# Fitting a helical minibinder to an AraC/XylS-type domain

Our target is an HTH araC/xylS-type domain-containing protein from Sphingobacteriaceae, possibly just one domain of it: MEDISTYVGMTRGNLYKKLKALTAKSPVEFIRYIRLQRASQLLQQKKMYINEVAYMVGFQDVNYFRKCFKEEFGFNPTEFAKQFNN

Our starting design is a 91-residue minibinder: MSEEEQKELEEWVKAVEDEIKEAESLLDNGAPIILVSTSLDALYFLIKNIEKKFKSEEAKKYVKYFEKKEKKLAARFLEAIKRELEEKENQ

Backbone model:
């Protein structure tokens, strides 16, 4: 059995490296950042519908997710996913 | 530690307490594995950020306390994953 990180598709080490570069954020912004990083990993690893990704990482509103994702990554989720899917 | 730093620490402590309750609820209700995993990652990194931002002995005590809670929740999650995977193998 692989470790939990492999099973759910995210390594804590990779996320930790990104978090070391973070400026001060509020706790709410910090949690949202983590959810968005998980979403980006899901989009990189699997072909999934955007609404499914949003709900699976804890967003209640797909349109809000799309806005936050674009603010964080510079691309909407669909554009981002195309870089990793044929 | 200054009063401003103490207030900021308390804000982060509350966020961790709230995320512990969220993770417990998700586990209690059998939430999807990815949702539970995301909540536990948030909890883990909130605790690490307290450790990074605050150097006081009070903050270190909070970190130790929260790490114990996070480890218990992670163990519950791991057991849930193991049971699910074992059931699939036996089908």
């Amino acid at each position: 059995m692989e470790d939990i990180s492999t099973y759910v598709g995210m390594t804590r080490g990779n996320l930790y490296k990104k978090l070391k570069a973070l400026t001060a954020k509020s706790p709410v912004e910090f949690i949202r950042y983590i959810r968005l990083q998980r979403a980006s990993q899901l989009l990189q690893q699997k072909k999934m519908y955007i609404n499914e990704v949003a709900y699976m990482v804890g967003f209640q509103d797909v349109n809000y997710f799309r806005k936050c994702f674009k603010e964080e990554f510079g691309f909407n989720p669909t554009e981002f996913a195309k870089q990793f899917n044929n | 530690m200054s009063e401003e730093e103490q207030k900021e620490l308390e804000e982060w402590v509350k966020a961790v307490e709230d995320e512990i309750k969220e993770a417990e609820s998700l586990l209690d209700n059998g939430a999807p594995i990815i949702l539970v995993s995301t909540s536990l990652d948030a909890l883990y990194f909130l605790i690490k950020n307290i450790e990074k931002k605050f150097k006081s002995e009070e903050a270190k005590k909070y970190v130790k306390y929260f790490e114990k809670k996070e480890k218990k929740l992670a163990a519950r999650f791991l057991e849930a994953i193991k049971r699910e995977l074992e059931e699939k193998e036996n089908q």

The site combines a hydrophobic patch, around target L15, L19, P27, F30, I31 and I34, with the positive charges of R12, R35 and R38. Target L42, M56 and V57 offer more nonpolar surface nearby. The binder lays its second helix across this site, while its first helix meets target P27 and its third meets target I4 and Y7.

Every structure here is computed, and every verdict on binding is a prediction drawn from a modeled interface, with nothing measured. Each trial makes changes to the binder and is compared with the current lead, which at first is the starting design.

## The second helix and its neighbors

We begin with Y44D, F45Y and L46Q, a combination that underperforms in silico. In the current lead, binder Y44 rests against target R12, L46 against target F30 and I31, and F45 reaches among target R12, L15, Y16, L19, F30 and I34. The variant has no reliable modeled pose, so we cannot inspect its contacts. All three changes add polarity, which plausibly suits this oily surface poorly.

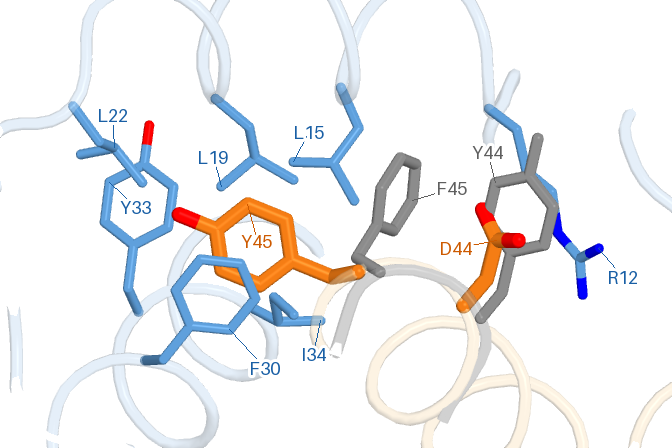
F45Y and Y44D are laid onto the earlier pose near target R12, L15, F30 and I34, with old side chains gray, new ones orange and target residues blue. Each close-up shows one of several predicted models, with close polar atoms joined by dashes; the text goes by what most predictions agree on, which may be fewer bonds.

Next come W12R, S37F and F45M, and the design is predicted to bind more weakly. Binder W12 covers target S26, P27 and F30, while binder S37 touches target V8 and hydrogen-bonds to target R38. Again the variant cannot be placed with confidence. Losing two aromatic rings and a hydrogen-bonding hydroxyl could explain the result, though we cannot apportion the cost.

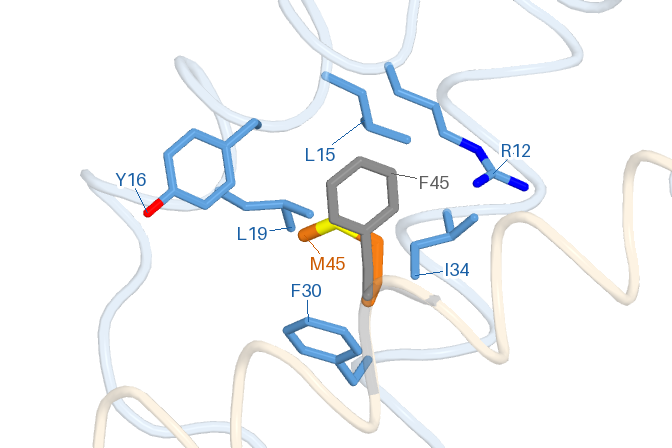
F45M is overlaid on the earlier pose among target L15, Y16, L19, F30 and I34.

T38W, on its own, is predicted to be deleterious. Binder T38 sits against target R35 and V57, and with tryptophan there no dependable pose emerges. The large indole may simply not fit the space a threonine occupies.

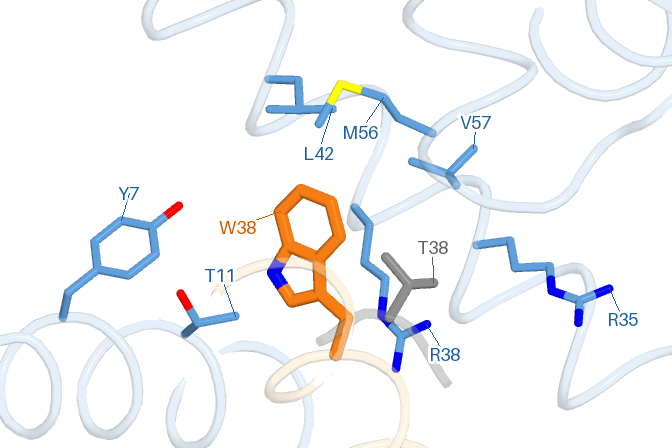
T38W is shown with target R35, R38, M56 and V57.

The trial combining A15E, F77I and E89F also underperforms in silico. Binder A15 lies against target P27 and F77 against target I4, while E89 has no lasting partner. The variant's placement is uncertain, but a charge beside the proline ring and a reduced side chain at 77 are both possible causes.

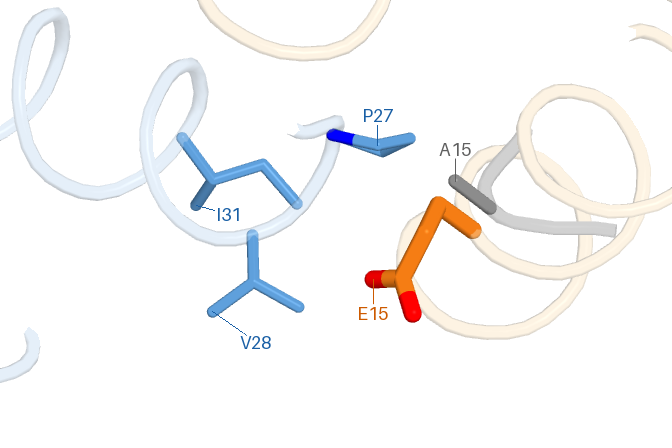
A15E appears beside target P27, V28 and I31.

With L40A, E70F and F77L, the prediction is weaker binding. Binder L40 only grazes target R12, but E70 forms a salt bridge with it that phenylalanine cannot make. The aromatic ring against target I4 goes too. Either loss could matter, and there is no trustworthy pose to help us choose.

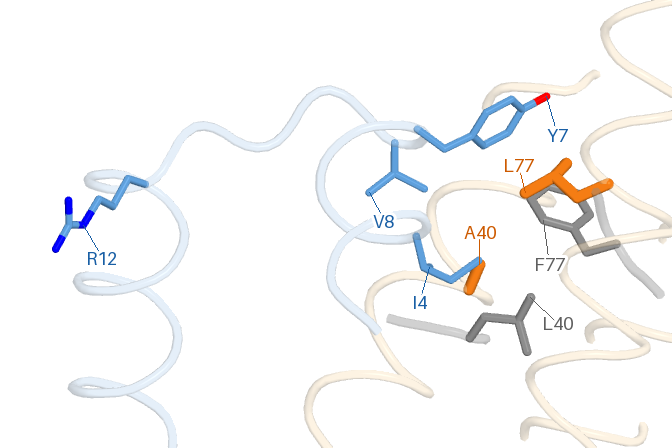
F77L and L40A are shown with target I4, Y7, V8 and R12.

I34S with A42R is predicted to be deleterious. Binder I34 contacts target L42 and M56, and binder A42 faces target I34. The variant's pose is unresolved. Serine presumably gives up nonpolar contact, while arginine brings bulk and charge to a hydrophobic spot. We still have the starting design as the current lead.

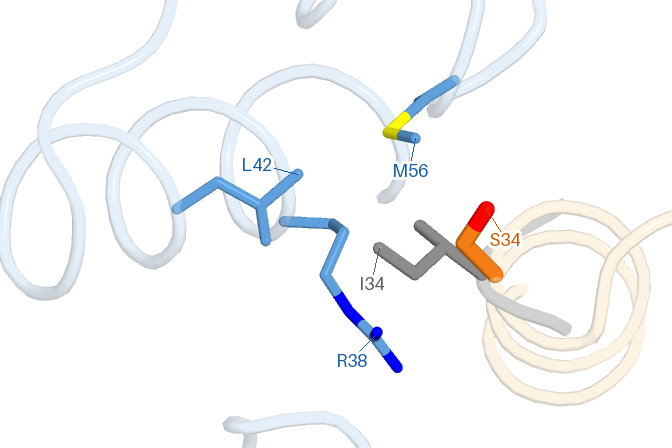
I34S is set onto the earlier pose beside target R38, L42 and M56.

## Around target I31 and P27

Now take L46M and Y65E, which together outperform the current lead in silico. Binder M46 touches target F30 and I31, just as leucine did, and position 65 makes no persistent target contact before or after. Flexible methionine may settle more comfortably, or the glutamate may act indirectly, but the contacts do not explain the gain. Both changes carry forward.

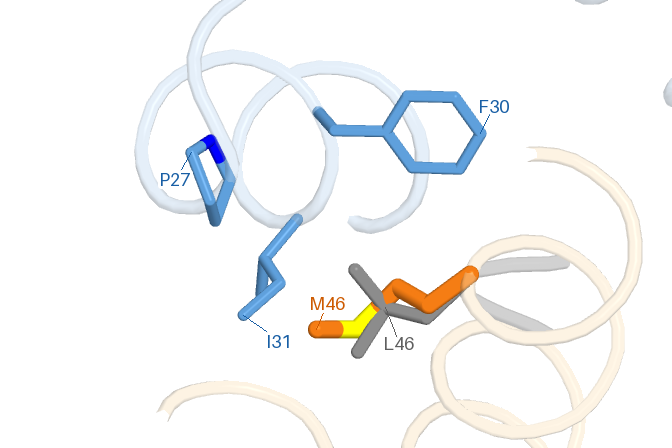
L46M is shown against target P27, F30 and I31.

A42V is predicted to bind more tightly. In the current lead, binder A42 only brushes target I31 and I34, whereas valine packs against both. Binder T38 loses its contact with target R35, yet the balance is favorable. With just one change, we can credit the valine, whose extra methyl groups probably fill a small hydrophobic gap. This design becomes the current lead.

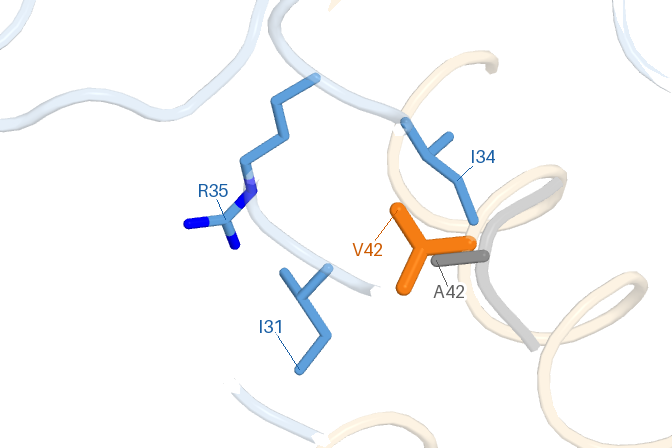
A42V sits beside target I31, I34 and R35.

The pair E11R and P32E underperforms by a wide margin in silico. Binder position 11 still touches target P27, and position 32 still touches target M56, so the contacts leave this unexplained. Perhaps proline helps shape the loop leading into the second helix, or arginine is unwelcome near a positively charged site.

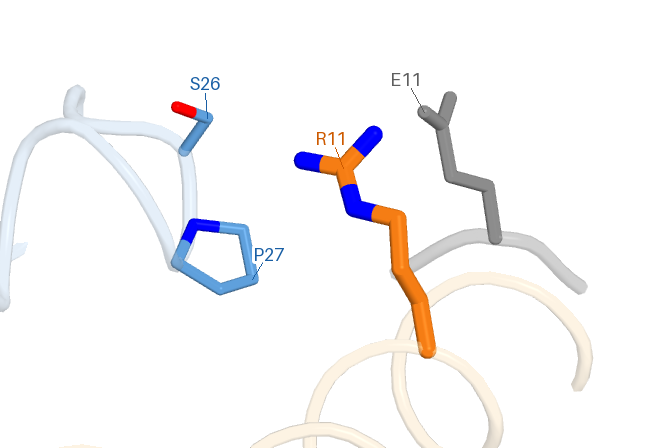
E11R is shown with target S26 and P27.

## Along the arginines and the adjoining patch

For T38N, M46L and F77L, we see much weaker predicted binding. Binder N38 hydrogen-bonds to the backbone of target M56, but gives up threonine's packing against target R38 and V57. Position 46 keeps its partners. Binder L77 loses touch with target I4, which binder I81 now reaches, and the contacts of binder A15 with target P27 and binder P32 with target M56 disappear. The new hydrogen bond seems a poor trade for so much packing.

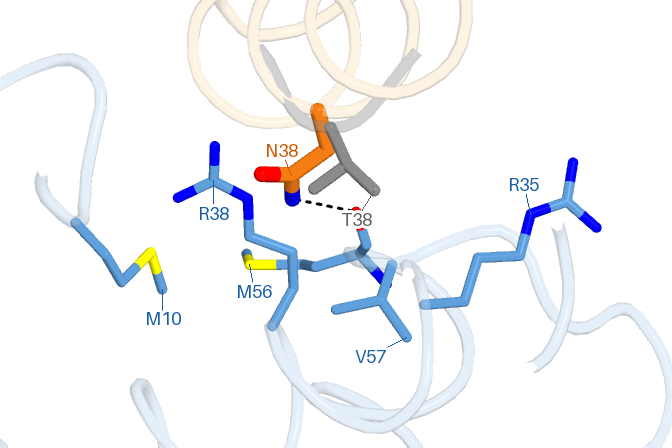
T38N is shown among target R35, R38, M56 and V57.

D41E with Y44W is predicted to be deleterious. Binder D41 forms salt bridges with target R12 and R38; the longer glutamate loses them and hydrogen-bonds to target T11 instead. Binder W44 keeps the contact with target R12 and adds target Y16. Elsewhere, binder I33, T38 and F77 gain contacts with target Y7, R38 and V8, respectively. The lost bridges are the likeliest cost, which suggests that an acid's reach matters along with its charge.

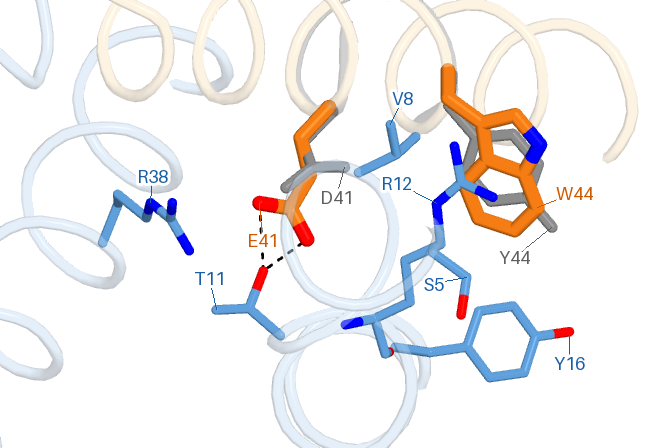
D41E and Y44W appear with target T11, R12, Y16 and R38.

Together, E19R, F45V and E70N are predicted to weaken binding greatly. Binder E19 lies at the fringe of target I31 and R35; arginine there packs against I31 but brings its positive charge close to R35. Binder V45 touches target L15, L19, F30 and I34 but no longer reaches R12 or Y16, and binder N70 loses the salt bridge to target R12. A new bridge from binder E22 to target R35, and contact between binder D41 and target L15, apparently cannot compensate.

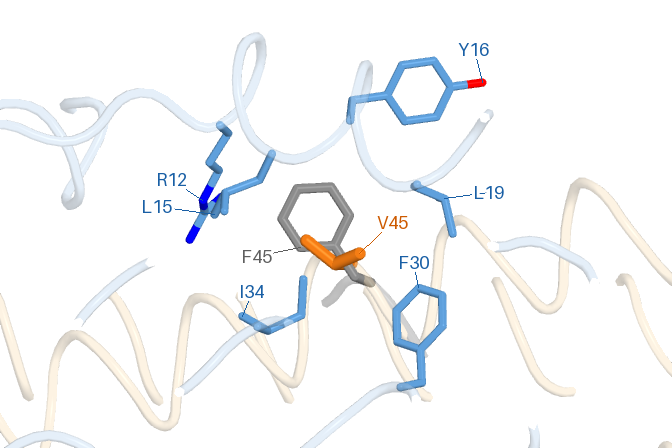
F45V is shown among target R12, L15, Y16, L19, F30 and I34.

The trial with A15R, L40I and Y44F strongly underperforms in silico. In the current lead, binder A15 meets target P27, L40 skims target I4 and R12, and Y44 leans on target R12. The variant yields no credible pose. Replacing alanine with arginine is the most drastic change and may crowd the proline, though the other two could contribute.

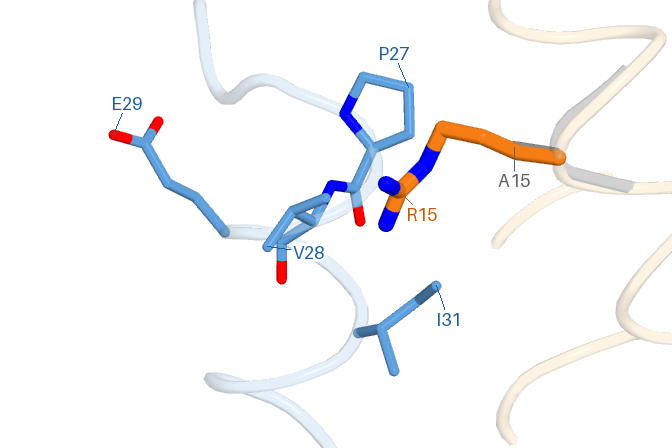
A15R is superimposed on the earlier pose near target P27, V28, E29 and I31.

## Near target M56 and the rim of the site

I34L alone is predicted to be neutral. Binder L34 keeps the contact with target M56 and exchanges target L42 for M48. One nonpolar partner replaces another, suggesting that this spot accepts either shape of side chain. The current lead keeps its isoleucine.

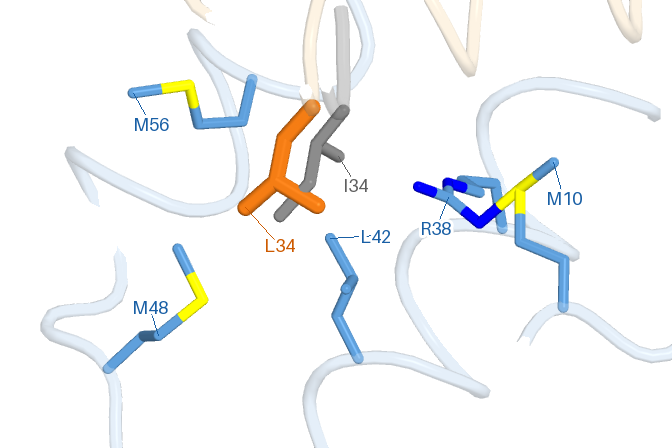
I34L is shown with target L42, M48 and M56.

E19D is predicted to bind far more weakly. Binder E19 makes only glancing contact with target I31 and R35; aspartate makes no steady contact, and the binder's pose shifts. So slight a contact hardly explains so large a loss. Aspartate's shorter reach toward target R35 and its lower helix propensity are possible reasons.

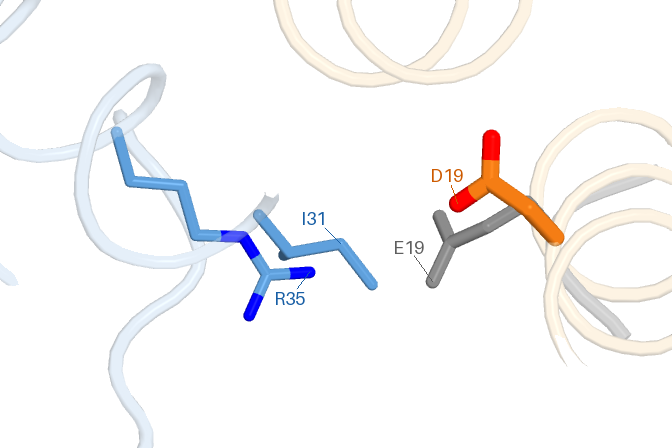
E19D appears near target I31 and R35.

A15N underperforms in silico. Asparagine still touches target P27, and the model even gains a salt bridge from binder E19 to target R35 and a hydrogen bond from binder K53 to the backbone of target T23. Those contacts do not account for a loss. Since the designs carrying glutamate or arginine here also fall behind, we can infer that position 15 prefers something small and nonpolar.

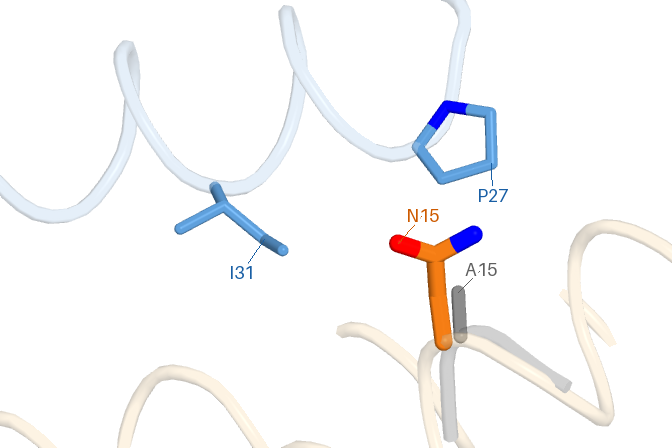
A15N is shown beside target P27 and I31.

## Across the middle of the site

Combining V42Y and F45S is predicted to be strongly deleterious. Binder V42 nestles against target I31 and I34, and F45 spans target R12, L15, Y16, L19 and F30. No convincing pose is found for the variant. Tyrosine probably overfills one space while serine leaves the other largely empty.

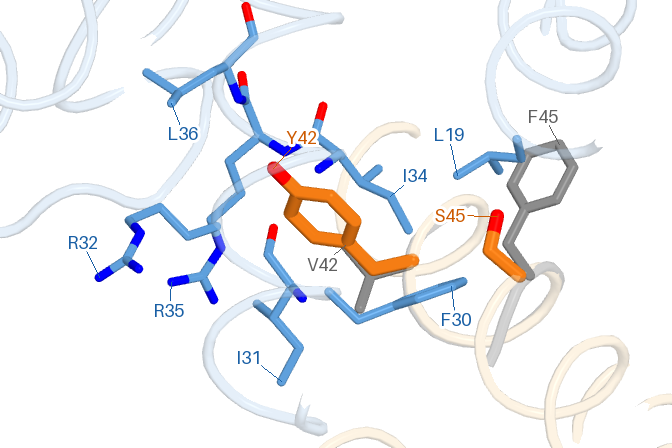
F45S and V42Y are laid onto the earlier pose near target L19, F30, I31 and I34.

With I34L, S37E and A74K, the design is predicted to bind more tightly. Binder L34 keeps target M56 and loses target L42. Binder S37 touched target V8, whereas E37 lies along target R38 and forms a salt bridge with it. Position 74 goes from skimming target I4 to placing a positive charge near target R12, which would usually be a liability. Binder T38 and K53 gain hydrogen bonds to target R38 and the T23 backbone, respectively, while binder F77 leaves target I4. Because I34L alone is neutral, the new salt bridge is an appealing explanation, but no variant isolates it. All three changes carry forward.

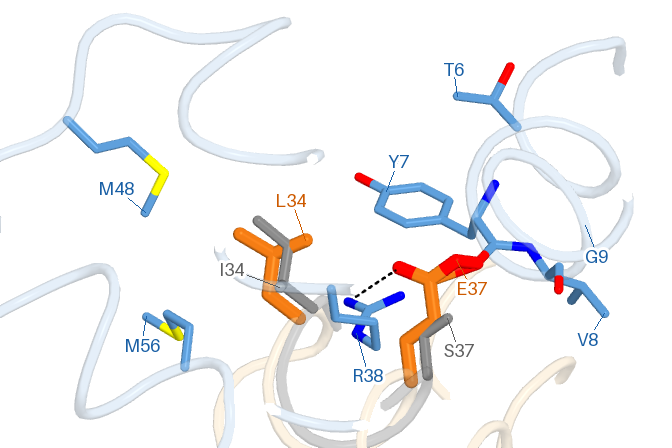
I34L and S37E are shown with target V8, R38, M48 and M56.

## What the target asks of a binder

The best design overall carries I34L, S37E, A42V, L46M, Y65E and A74K. It has a confidently modeled interface and far outperforms the start in silico: MSEEEQKELEEWVKAVEDEIKEAESLLDNGAPILLVETSLDVLYFMIKNIEKKFKSEEAKKYVKEFEKKEKKLKARFLEAIKRELEEKENQ

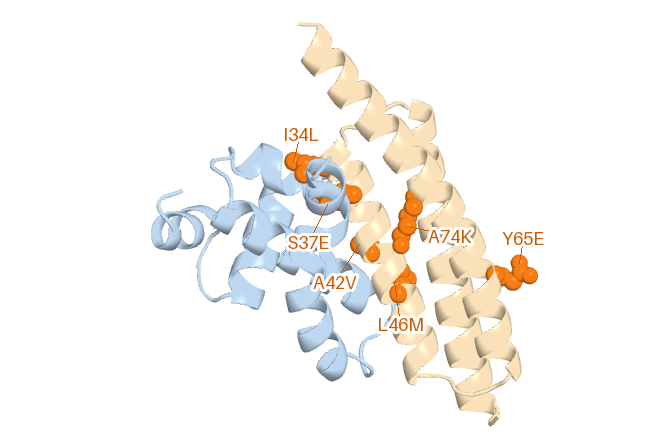
The final complex shows the target in pale blue and the binder in pale orange, with side chains that differ from the start as orange spheres.

The predictions favor a second helix that matches the target's hydrophobic patch closely. That means a large aromatic at binder position 45, valine at 42 against target I31 and I34, and a nonpolar chain such as methionine at 46 against target F30 and I31. Every design that replaces binder F45 falls behind, although each carries other changes too. On the first helix, the favored design keeps W12 and a small A15 against target P27. Near target M56, either isoleucine or leucine serves at binder position 34, supported by P32 and L35.

Around the arginines, the predictions favor well-placed acids: binder D41 between target R12 and R38, and E37 beside target R38. The compact binder T38 supplies both packing and hydrogen bonds, and Y44 rests against target R12. Binder E19 is worth keeping despite its slight contact.

They argue against bulky residues at binder positions 38 and 42, larger polar ones at 15, small ones at 45, and aspartate at 19. Even a swap that preserves charge deserves caution, since this site appears sensitive to the length and fit of each side chain.